The starting design is a 64-residue helical minibinder with no reliably predicted position on its target, a HEPN domain-containing protein from Euryarchaeota. All structures and binding effects here are computed, and none is measured. Each new design is compared with the parent sequence, the best one so far.

Target sequence: MATEVEILLNDAHESLEAARVLLENGFYRDAISRAYYAMFYAASALLRAKGVVTKSHRGVIAKFGLEFVNMGIVEKYYAKALSLAETSRERADYDPTYRPSEEEAESIIEDAERFIERVEKALEELK

Starting design: QTIEEEERAALEEAGSENTPQGRKQRLAVLVYFAGLITAHPDEPGAEERMRLIRRLAEEVLNSQ

Predicted structure:
């Protein structure tokens, strides 16, 4: 039986792969949205490993910052990457005039890759 | 679903009680969000988000 942490990590990796497929097919707004969700699920996995439950996007961002970044466990770079990705996801989902470039989408996907790697490292350190 | 709704949800998750501890937790979230904005003040919507943070902080302080 997979733990909730394992389920969330699997969802993170699946979202990242979906983002790559969307990028390859020219769907940049959707790619950005999936890249954000990859980061969201990874951050949620890390929070759940510490027994922290959050439901909202801003709640995940806040708790990740307060529990890991402000405590010096994870670098500020990753808090900024998560926040930027969430803002970009909001634009992708709700702003019909937002037309991100391939380069913008690729950059956020790269951020999501690094973010998941960092979370996996942090999870290993908690064991 | 709006930015304000998401911010309020984050505050409720941090501390829903109108107690000194609950207010402190909500203010900590707002300070953290302000720090994210000041790191990249040229991002779209930064000024609007900062105004929202100030208003929410005033609401927390006025609820004492």
């Amino acid at each position: 039986m997979a733990t909730e942490v394992e389920i969330l990590l699997n969802d993170a990796h699946e979202s990242l792969e979906a983002a790559r497929v969307l990028l390859e097919n020219g769907f940049y707004r959707d790619a950005i949205s999936r890249a954000y969700y990859a980061m969201f699920y990874a951050a949620s996995a890390l929070l759940r490993a510490k027994g922290v439950v959050t439901k909202s996007h801003r709640g995940v961002i806040a708790k990740f910052g307060l529990e890991f970044v402000n405590m010096g466990i994870v670098e500020k770079y990753y808090a900024k990457a998560l926040s930027l990705a969430e803002t970009s996801r909001e634009r992708a989902d709700y702003d019909p005039t937002y037309r991100p470039s391939e380069e913008e989408a690729e950059s956020i996907i790269e951020d999501a890759e690094r973010f998941i790697e960092r979370v996996e490292k942090a999870l290993e350190e908690l064991k | 679903q709006t930015i304000e709704e998401e911010e309020r949800a984050a505050l409720e998750e941090a501390g829903s009680e109108n107690t000194p501890q609950g207010r402190k937790q909500r203010l900590a979230v707002l300070v953290y969000f302000a720090g994210l904005i000041t790191a990249h003040p040229d991002e779209p919507g930064a000024e609007e988000r900062m105004r929202l943070i100030r208003r929410l902080a005033e609401e927390v302080l006025n609820s004492q």

What does A28L+Y32K do? This design ranks lower than the start. It enlarges an alanine and trades an aromatic ring for a positive charge in the binder's second helix. Neither design docks convincingly, so contacts cannot explain the drop.

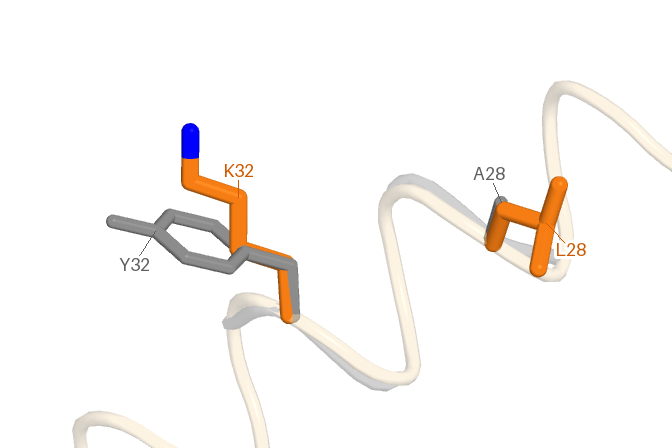
Y32K and A28L are overlaid with no target residue close enough to draw; in close-ups, old side chains are gray, new ones orange and target residues blue. Only one of the repeated predictions is pictured each time, with dashes for its possible hydrogen bonds; the description keeps to bonds found in a majority of the models.

How does A39T fare? Computed binding stays about level. Adding a branched, hydroxyl-bearing side chain to the second helix leaves the placement uncertain, and the start remains the parent sequence.

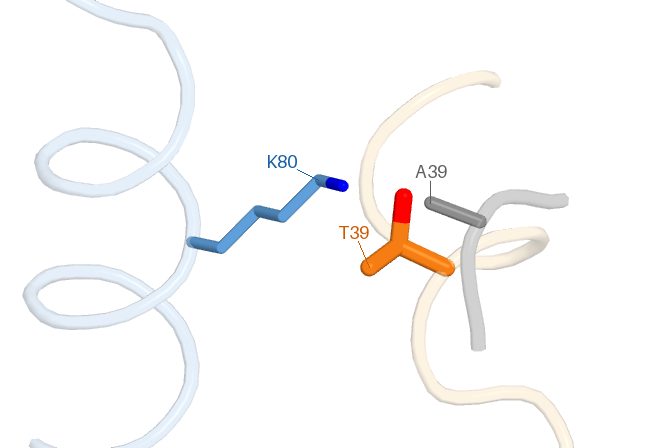
A39T is shown with the target's Lys80.

What happens with E7D+H40R? Computed binding goes up sharply, and both mutations enter the parent sequence. The binder now has a defined position. Asp7, in its first helix, forms a salt bridge with the target's Arg58, while Arg40, in a loop, hydrogen-bonds to the target's Ser83 and lies against it and Leu84. Either anchor, or both, could account for the gain.

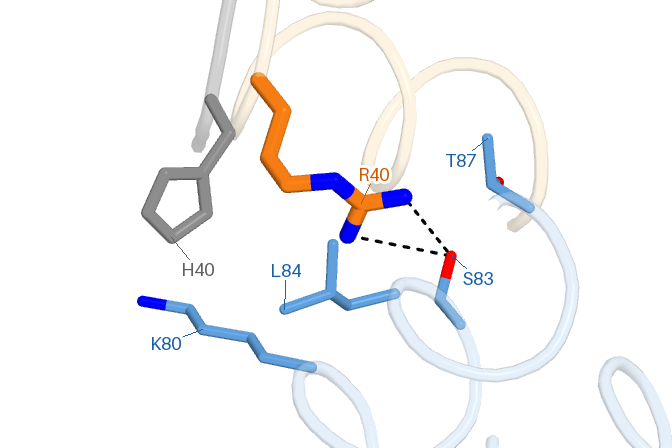
H40R is shown with the target's Lys80, Ser83, Leu84 and Thr87.

What is the effect of Y32F? The design is a poorer predicted binder. Without its hydroxyl, the ring moves from the target's Ile61, Ala62 and Gly65 to Gly65, Val69 and Ala79. The binder's Leu36 and Ala39 gain contacts around target Lys80, but Arg40 loses its hydrogen bond to Ser83. The hydroxyl may help seat the ring in its original spot.

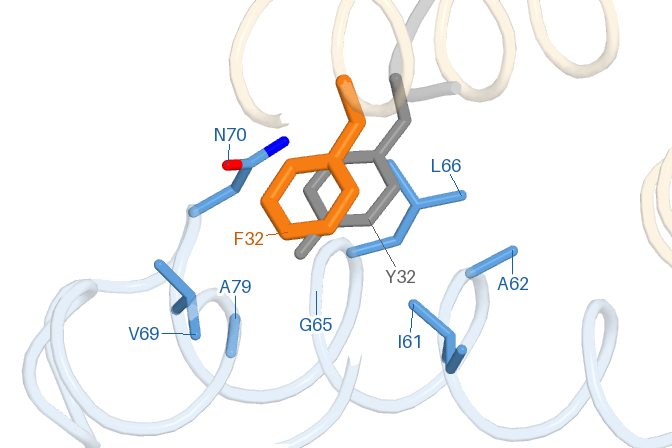
Y32F is shown with target residues including Ile61, Ala62, Gly65, Val69 and Ala79.

Where does L36F+R40V land? It scores far below the parent sequence, with no dependable docking. The binder's Leu36 and Arg40 both rested on the target's Ser83. Phenylalanine may crowd that spot, and valine lacks arginine's reach and polar tip, but the two effects cannot be separated.

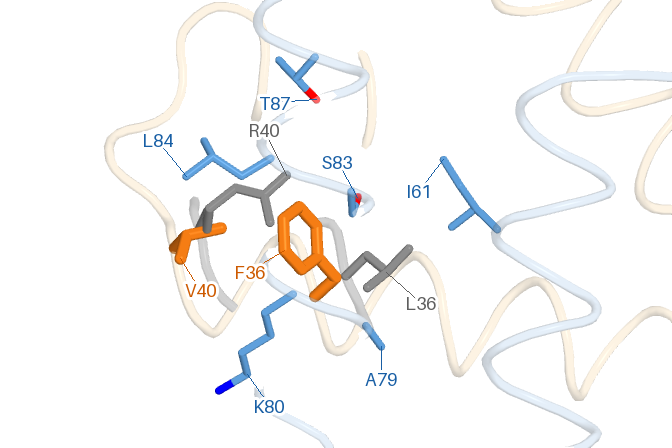
L36F and R40V are shown with target residues including Ser83, Leu84 and Thr87.

And E6Y+R40K? Predicted binding is much worse, and the placement becomes uncertain. The binder's Glu6 lay against the target's His57 and Arg58, though near the like-charged Glu86. Tyrosine removes that possible repulsion but adds bulk, while lysine at 40 keeps the charge without arginine's broad, flat tip. Either mutation could be responsible.

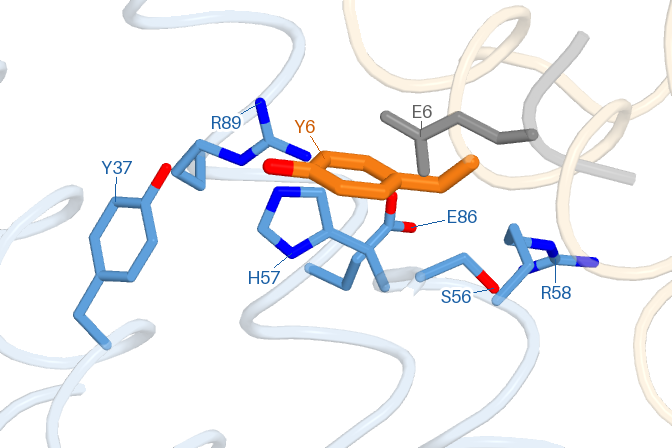
E6Y is laid onto the earlier pose, with target residues including His57, Arg58 and Glu86.

What comes of P44Y+R49E? The design ranks far lower and no longer docks reliably. The binder's loop residue Pro44 only grazed the target's Arg91, while Arg49, in the third helix, formed a salt bridge with target Glu90. Reversing that charge could turn attraction into repulsion, and replacing proline may also loosen the loop.

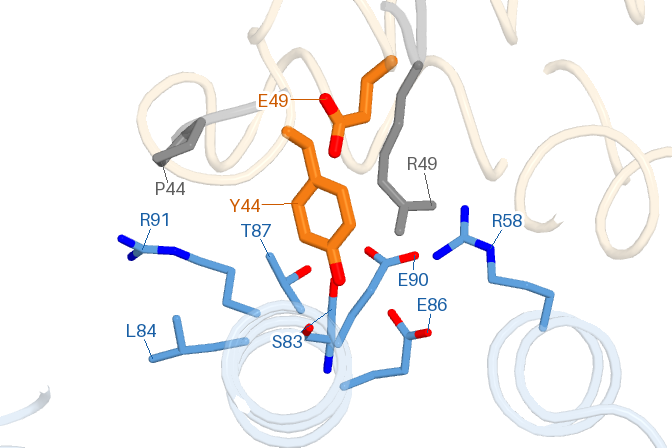
R49E and P44Y are laid onto the earlier pose, with target residues including Arg58, Glu90 and Arg91.

How does E17P+E43Q compare? It is a better predicted binder and becomes the parent sequence. Binder position 17, in a loop, has no lasting target contact before or after. Gln43 only brushes the target's Thr87, to which Glu43 was hydrogen-bonded. Elsewhere, the binder's Glu13 gains a hydrogen bond to target Thr54, and Arg40 loses its bond to Ser83, which therefore seems dispensable. A stiffer loop or less negative charge might help, but neither mutation is tested alone.

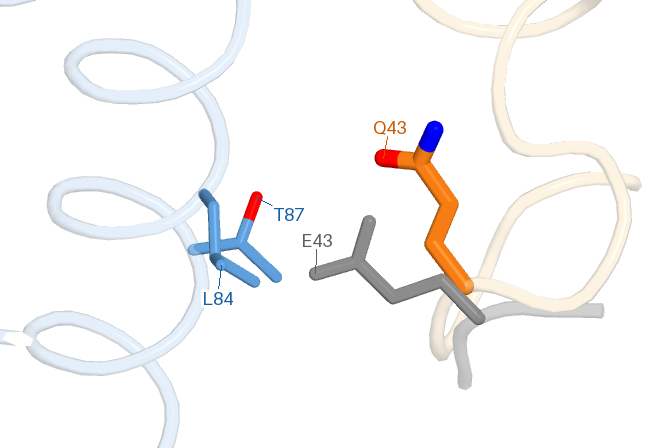
E43Q is shown with the target's Leu84 and Thr87.

What about E6D+E13K? Computed binding goes down steeply, and no clear position survives. In the first helix, Glu13 hydrogen-bonded to the target's Thr54 and Ser56 and to the backbone of Lys55 and Ser56. Lysine cannot accept hydrogen bonds as a carboxylate does, and the shorter Asp6 may also fit less well against target His57 and Arg58.

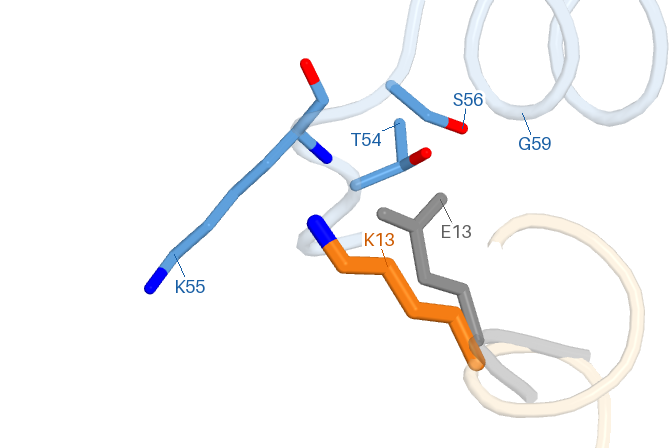
E13K is laid onto the earlier pose, with the target's Thr54, Lys55, Ser56 and Gly59.

How does I3E+F33R turn out? It scores well below the parent sequence, and its docking is doubtful. The binder's Ile3 was at the fringe of the target's Glu90, and Phe33 sat against target Arg58 and Ala62. Each mutation puts a like charge near a charged target residue, a plausible cost in both places.

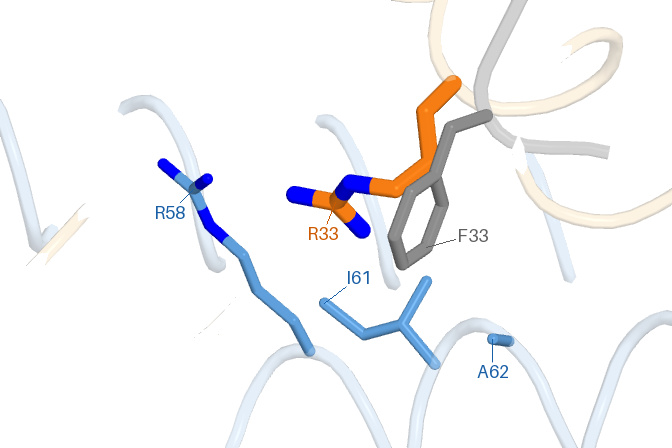
F33R is shown with the target's Arg58, Ile61 and Ala62.

What does E6L+A9G bring? The design is predicted to bind much worse and has no settled placement. Leucine removes the charge that Glu6 held beside the target's His57 and Arg58. The binder's Ala9 had only glancing contact with target Ser56, but glycine there could weaken the first helix.

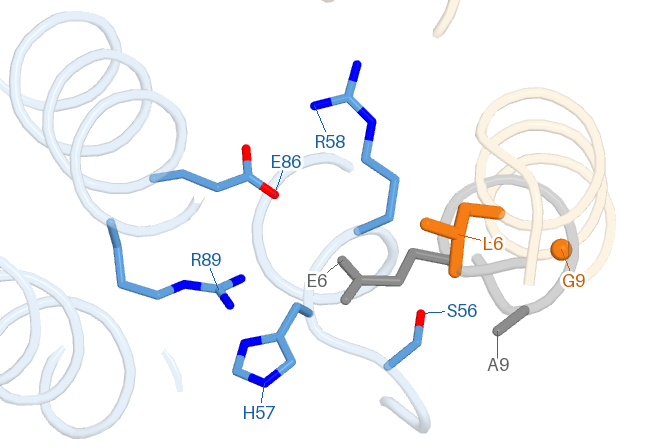
E6L and A9G are shown with target residues including Ser56, His57 and Arg58.

Where does A14Y+V29A rank? It ranks far lower, without a trustworthy position. The binder's Ala14 just reached the target's Lys63, and Val29 nestled against target Ala62. Tyrosine may be too large for the first site, or alanine too small for the second.

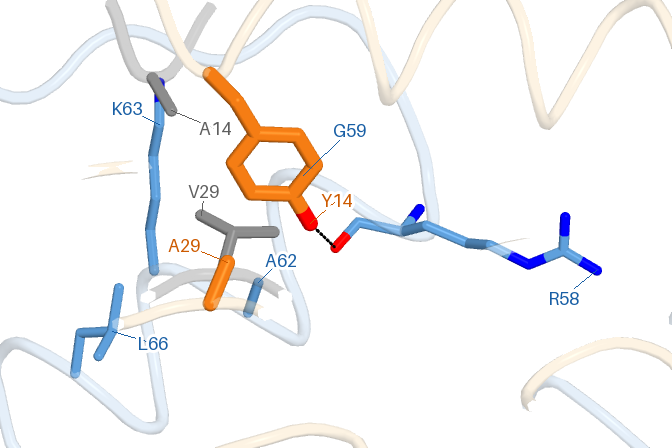
A14Y and V29A are shown with target residues including Ala62 and Lys63.

What does R49L do alone? Computed binding falls a long way, and the docking becomes unreliable. Leucine removes both the salt bridge to the target's Glu90 and the like-charge approach to target Arg58. This suggests the bridge outweighs the repulsion, consistent with the earlier glutamate at 49.

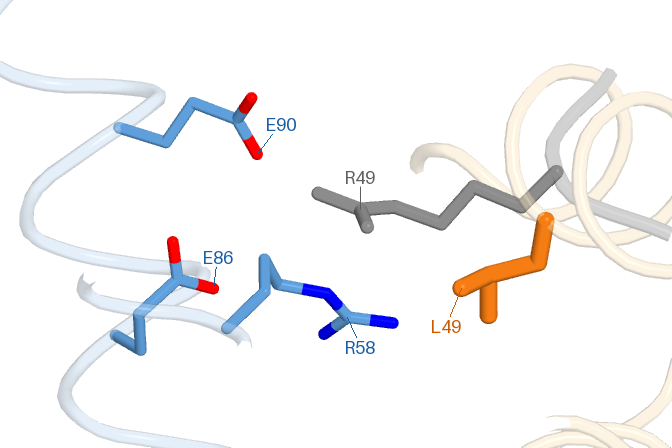
R49L is laid onto the earlier pose, with the target's Arg58, Glu86 and Glu90.

How does E6Y+F33Y fare? It is a much poorer predicted binder, with an uncertain position. Tyr6 again puts a bulky ring where glutamate met the target's His57 and Arg58, and Tyr33 brings a hydroxyl to the contact with target Arg58 and Ala62. The cost cannot be assigned to one mutation.

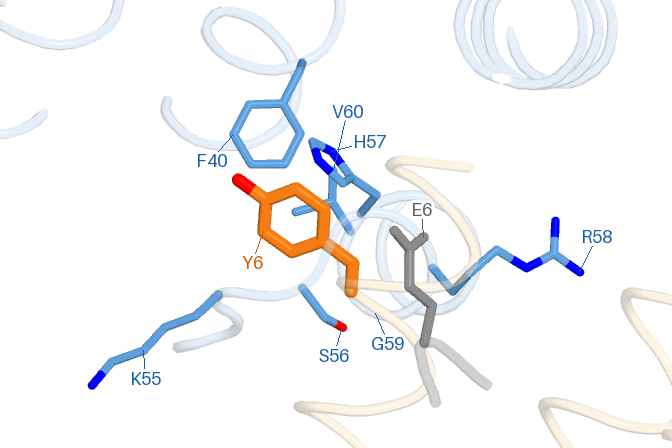
E6Y is laid onto the earlier pose, with target residues including Ser56, His57 and Arg58.

What follows from G45N? The design scores above the parent sequence and replaces it. Neither glycine nor asparagine steadily touches the target from this binder loop, so contacts do not explain the gain. Asparagine might restrain the loop between Arg40 and Arg49.

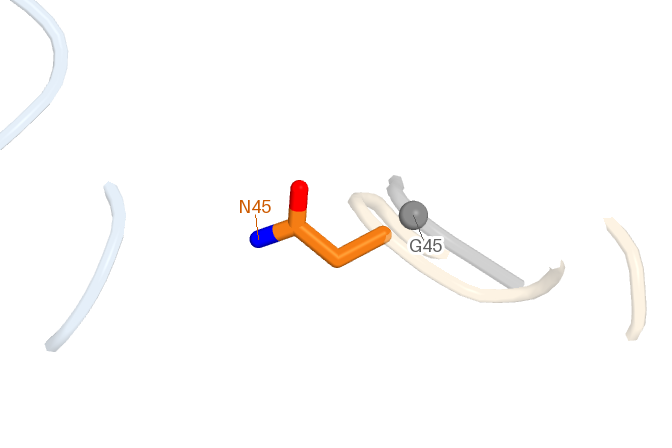
G45N is shown with no target residue close enough to draw.

And E13D+Y32F? Predicted binding is far worse, and the binder adopts a different pose. Asp13 loses Glu13's hydrogen bonds to the target's Thr54–Ser56 loop, while Phe32 loses Tyr32's packing against target Ile61, Ala62, Gly65 and Leu66. Y32F ranked lower alone in an earlier parent sequence, and aspartate's shorter reach may add to the loss.

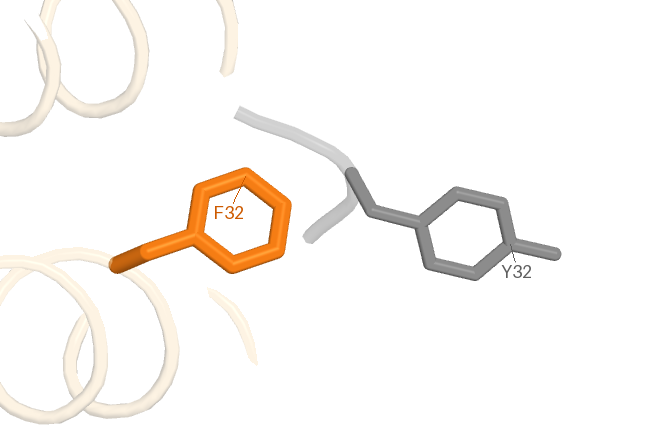
Y32F is shown with the old binder laid onto the new pose and no target residue close enough to draw.

What happens with R40D? The design ranks much lower. Arg40 rested on the target's Leu84, whereas Asp40 contacts target Thr87 and forms a salt bridge with Arg91. The binder shifts: its Ile3 meets target Glu90 and Tyr94, and Glu6 pairs with Arg58. However, binder Val29 leaves target Ala62, and Tyr32 leaves Gly65 and Leu66. The new salt bridges apparently cannot repay that lost packing.

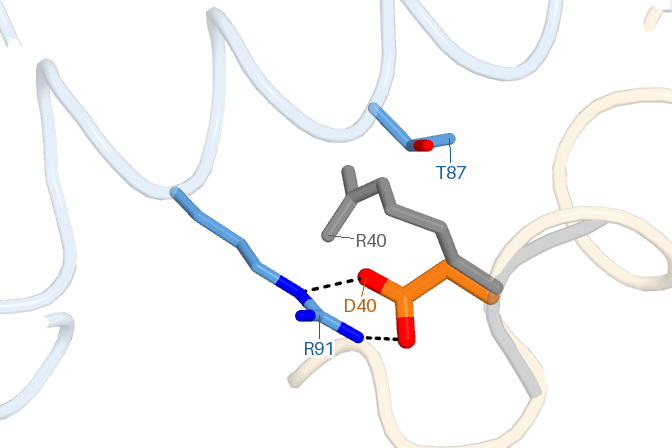
R40D is shown with the target's Thr87 and Arg91, the old binder laid onto the new pose.

How does A28G+L36N compare? Computed binding drops sharply, and no reliable placement remains. The binder's Ala28 touched the target's Leu66, and Leu36 lay on target Ser83. Both mutations remove nonpolar surface and introduce residues less suited to a helix, so either could be costly.

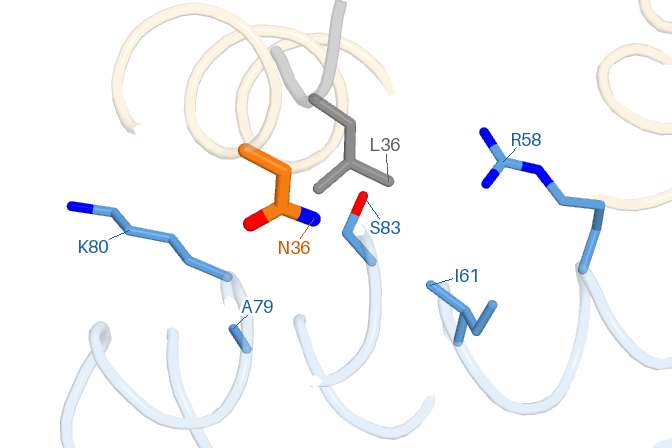
L36N is shown with target residues including Ile61, Ala79 and Ser83.

The best design overall carries E7D+E17P+H40R+E43Q+G45N. It ranks far higher than the start, and its interface is confidently predicted.

Final design: QTIEEEDRAALEEAGSPNTPQGRKQRLAVLVYFAGLITARPDQPNAEERMRLIRRLAEEVLNSQ

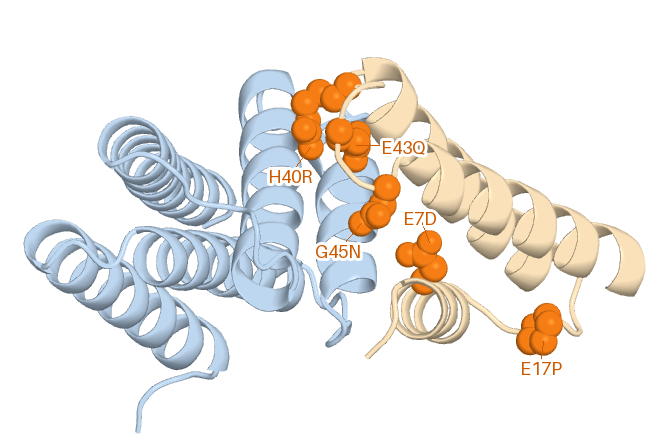
The final complex shows the target in pale blue, the binder in pale orange and side chains that differ from the start as orange spheres.

What does this target want from a binder? The predictions favor acidic side chains on the first helix: Asp7 paired with the target's Arg58, Glu6 against target His57 and Arg58, and Glu13 reaching the target's Thr54–Ser56 loop. The binder's small Ala10 also fits against Arg58.

On the second helix, they favor nonpolar and aromatic packing. The binder's Ala28, Val29, Tyr32 and Phe33 cover the target surface around Ile61, Ala62, Gly65 and Leu66, and Leu36 meets target Ser83. Tyrosine is preferred to phenylalanine at 32. Farther along, arginine suits binder position 40, against target Leu84, and position 49, paired with target Glu90, while Pro44 rests on target Arg91. The binder's loops do well with Pro17, Gln43 and Asn45, despite little direct contact.

The clearest things to avoid, from single mutations, are losing the Tyr32 hydroxyl, placing aspartate at 40 and replacing Arg49 with leucine. Paired mutations also caution, less certainly, against altering Glu6, Glu13, Phe33 or Leu36 and against putting glycine in the contacting helices.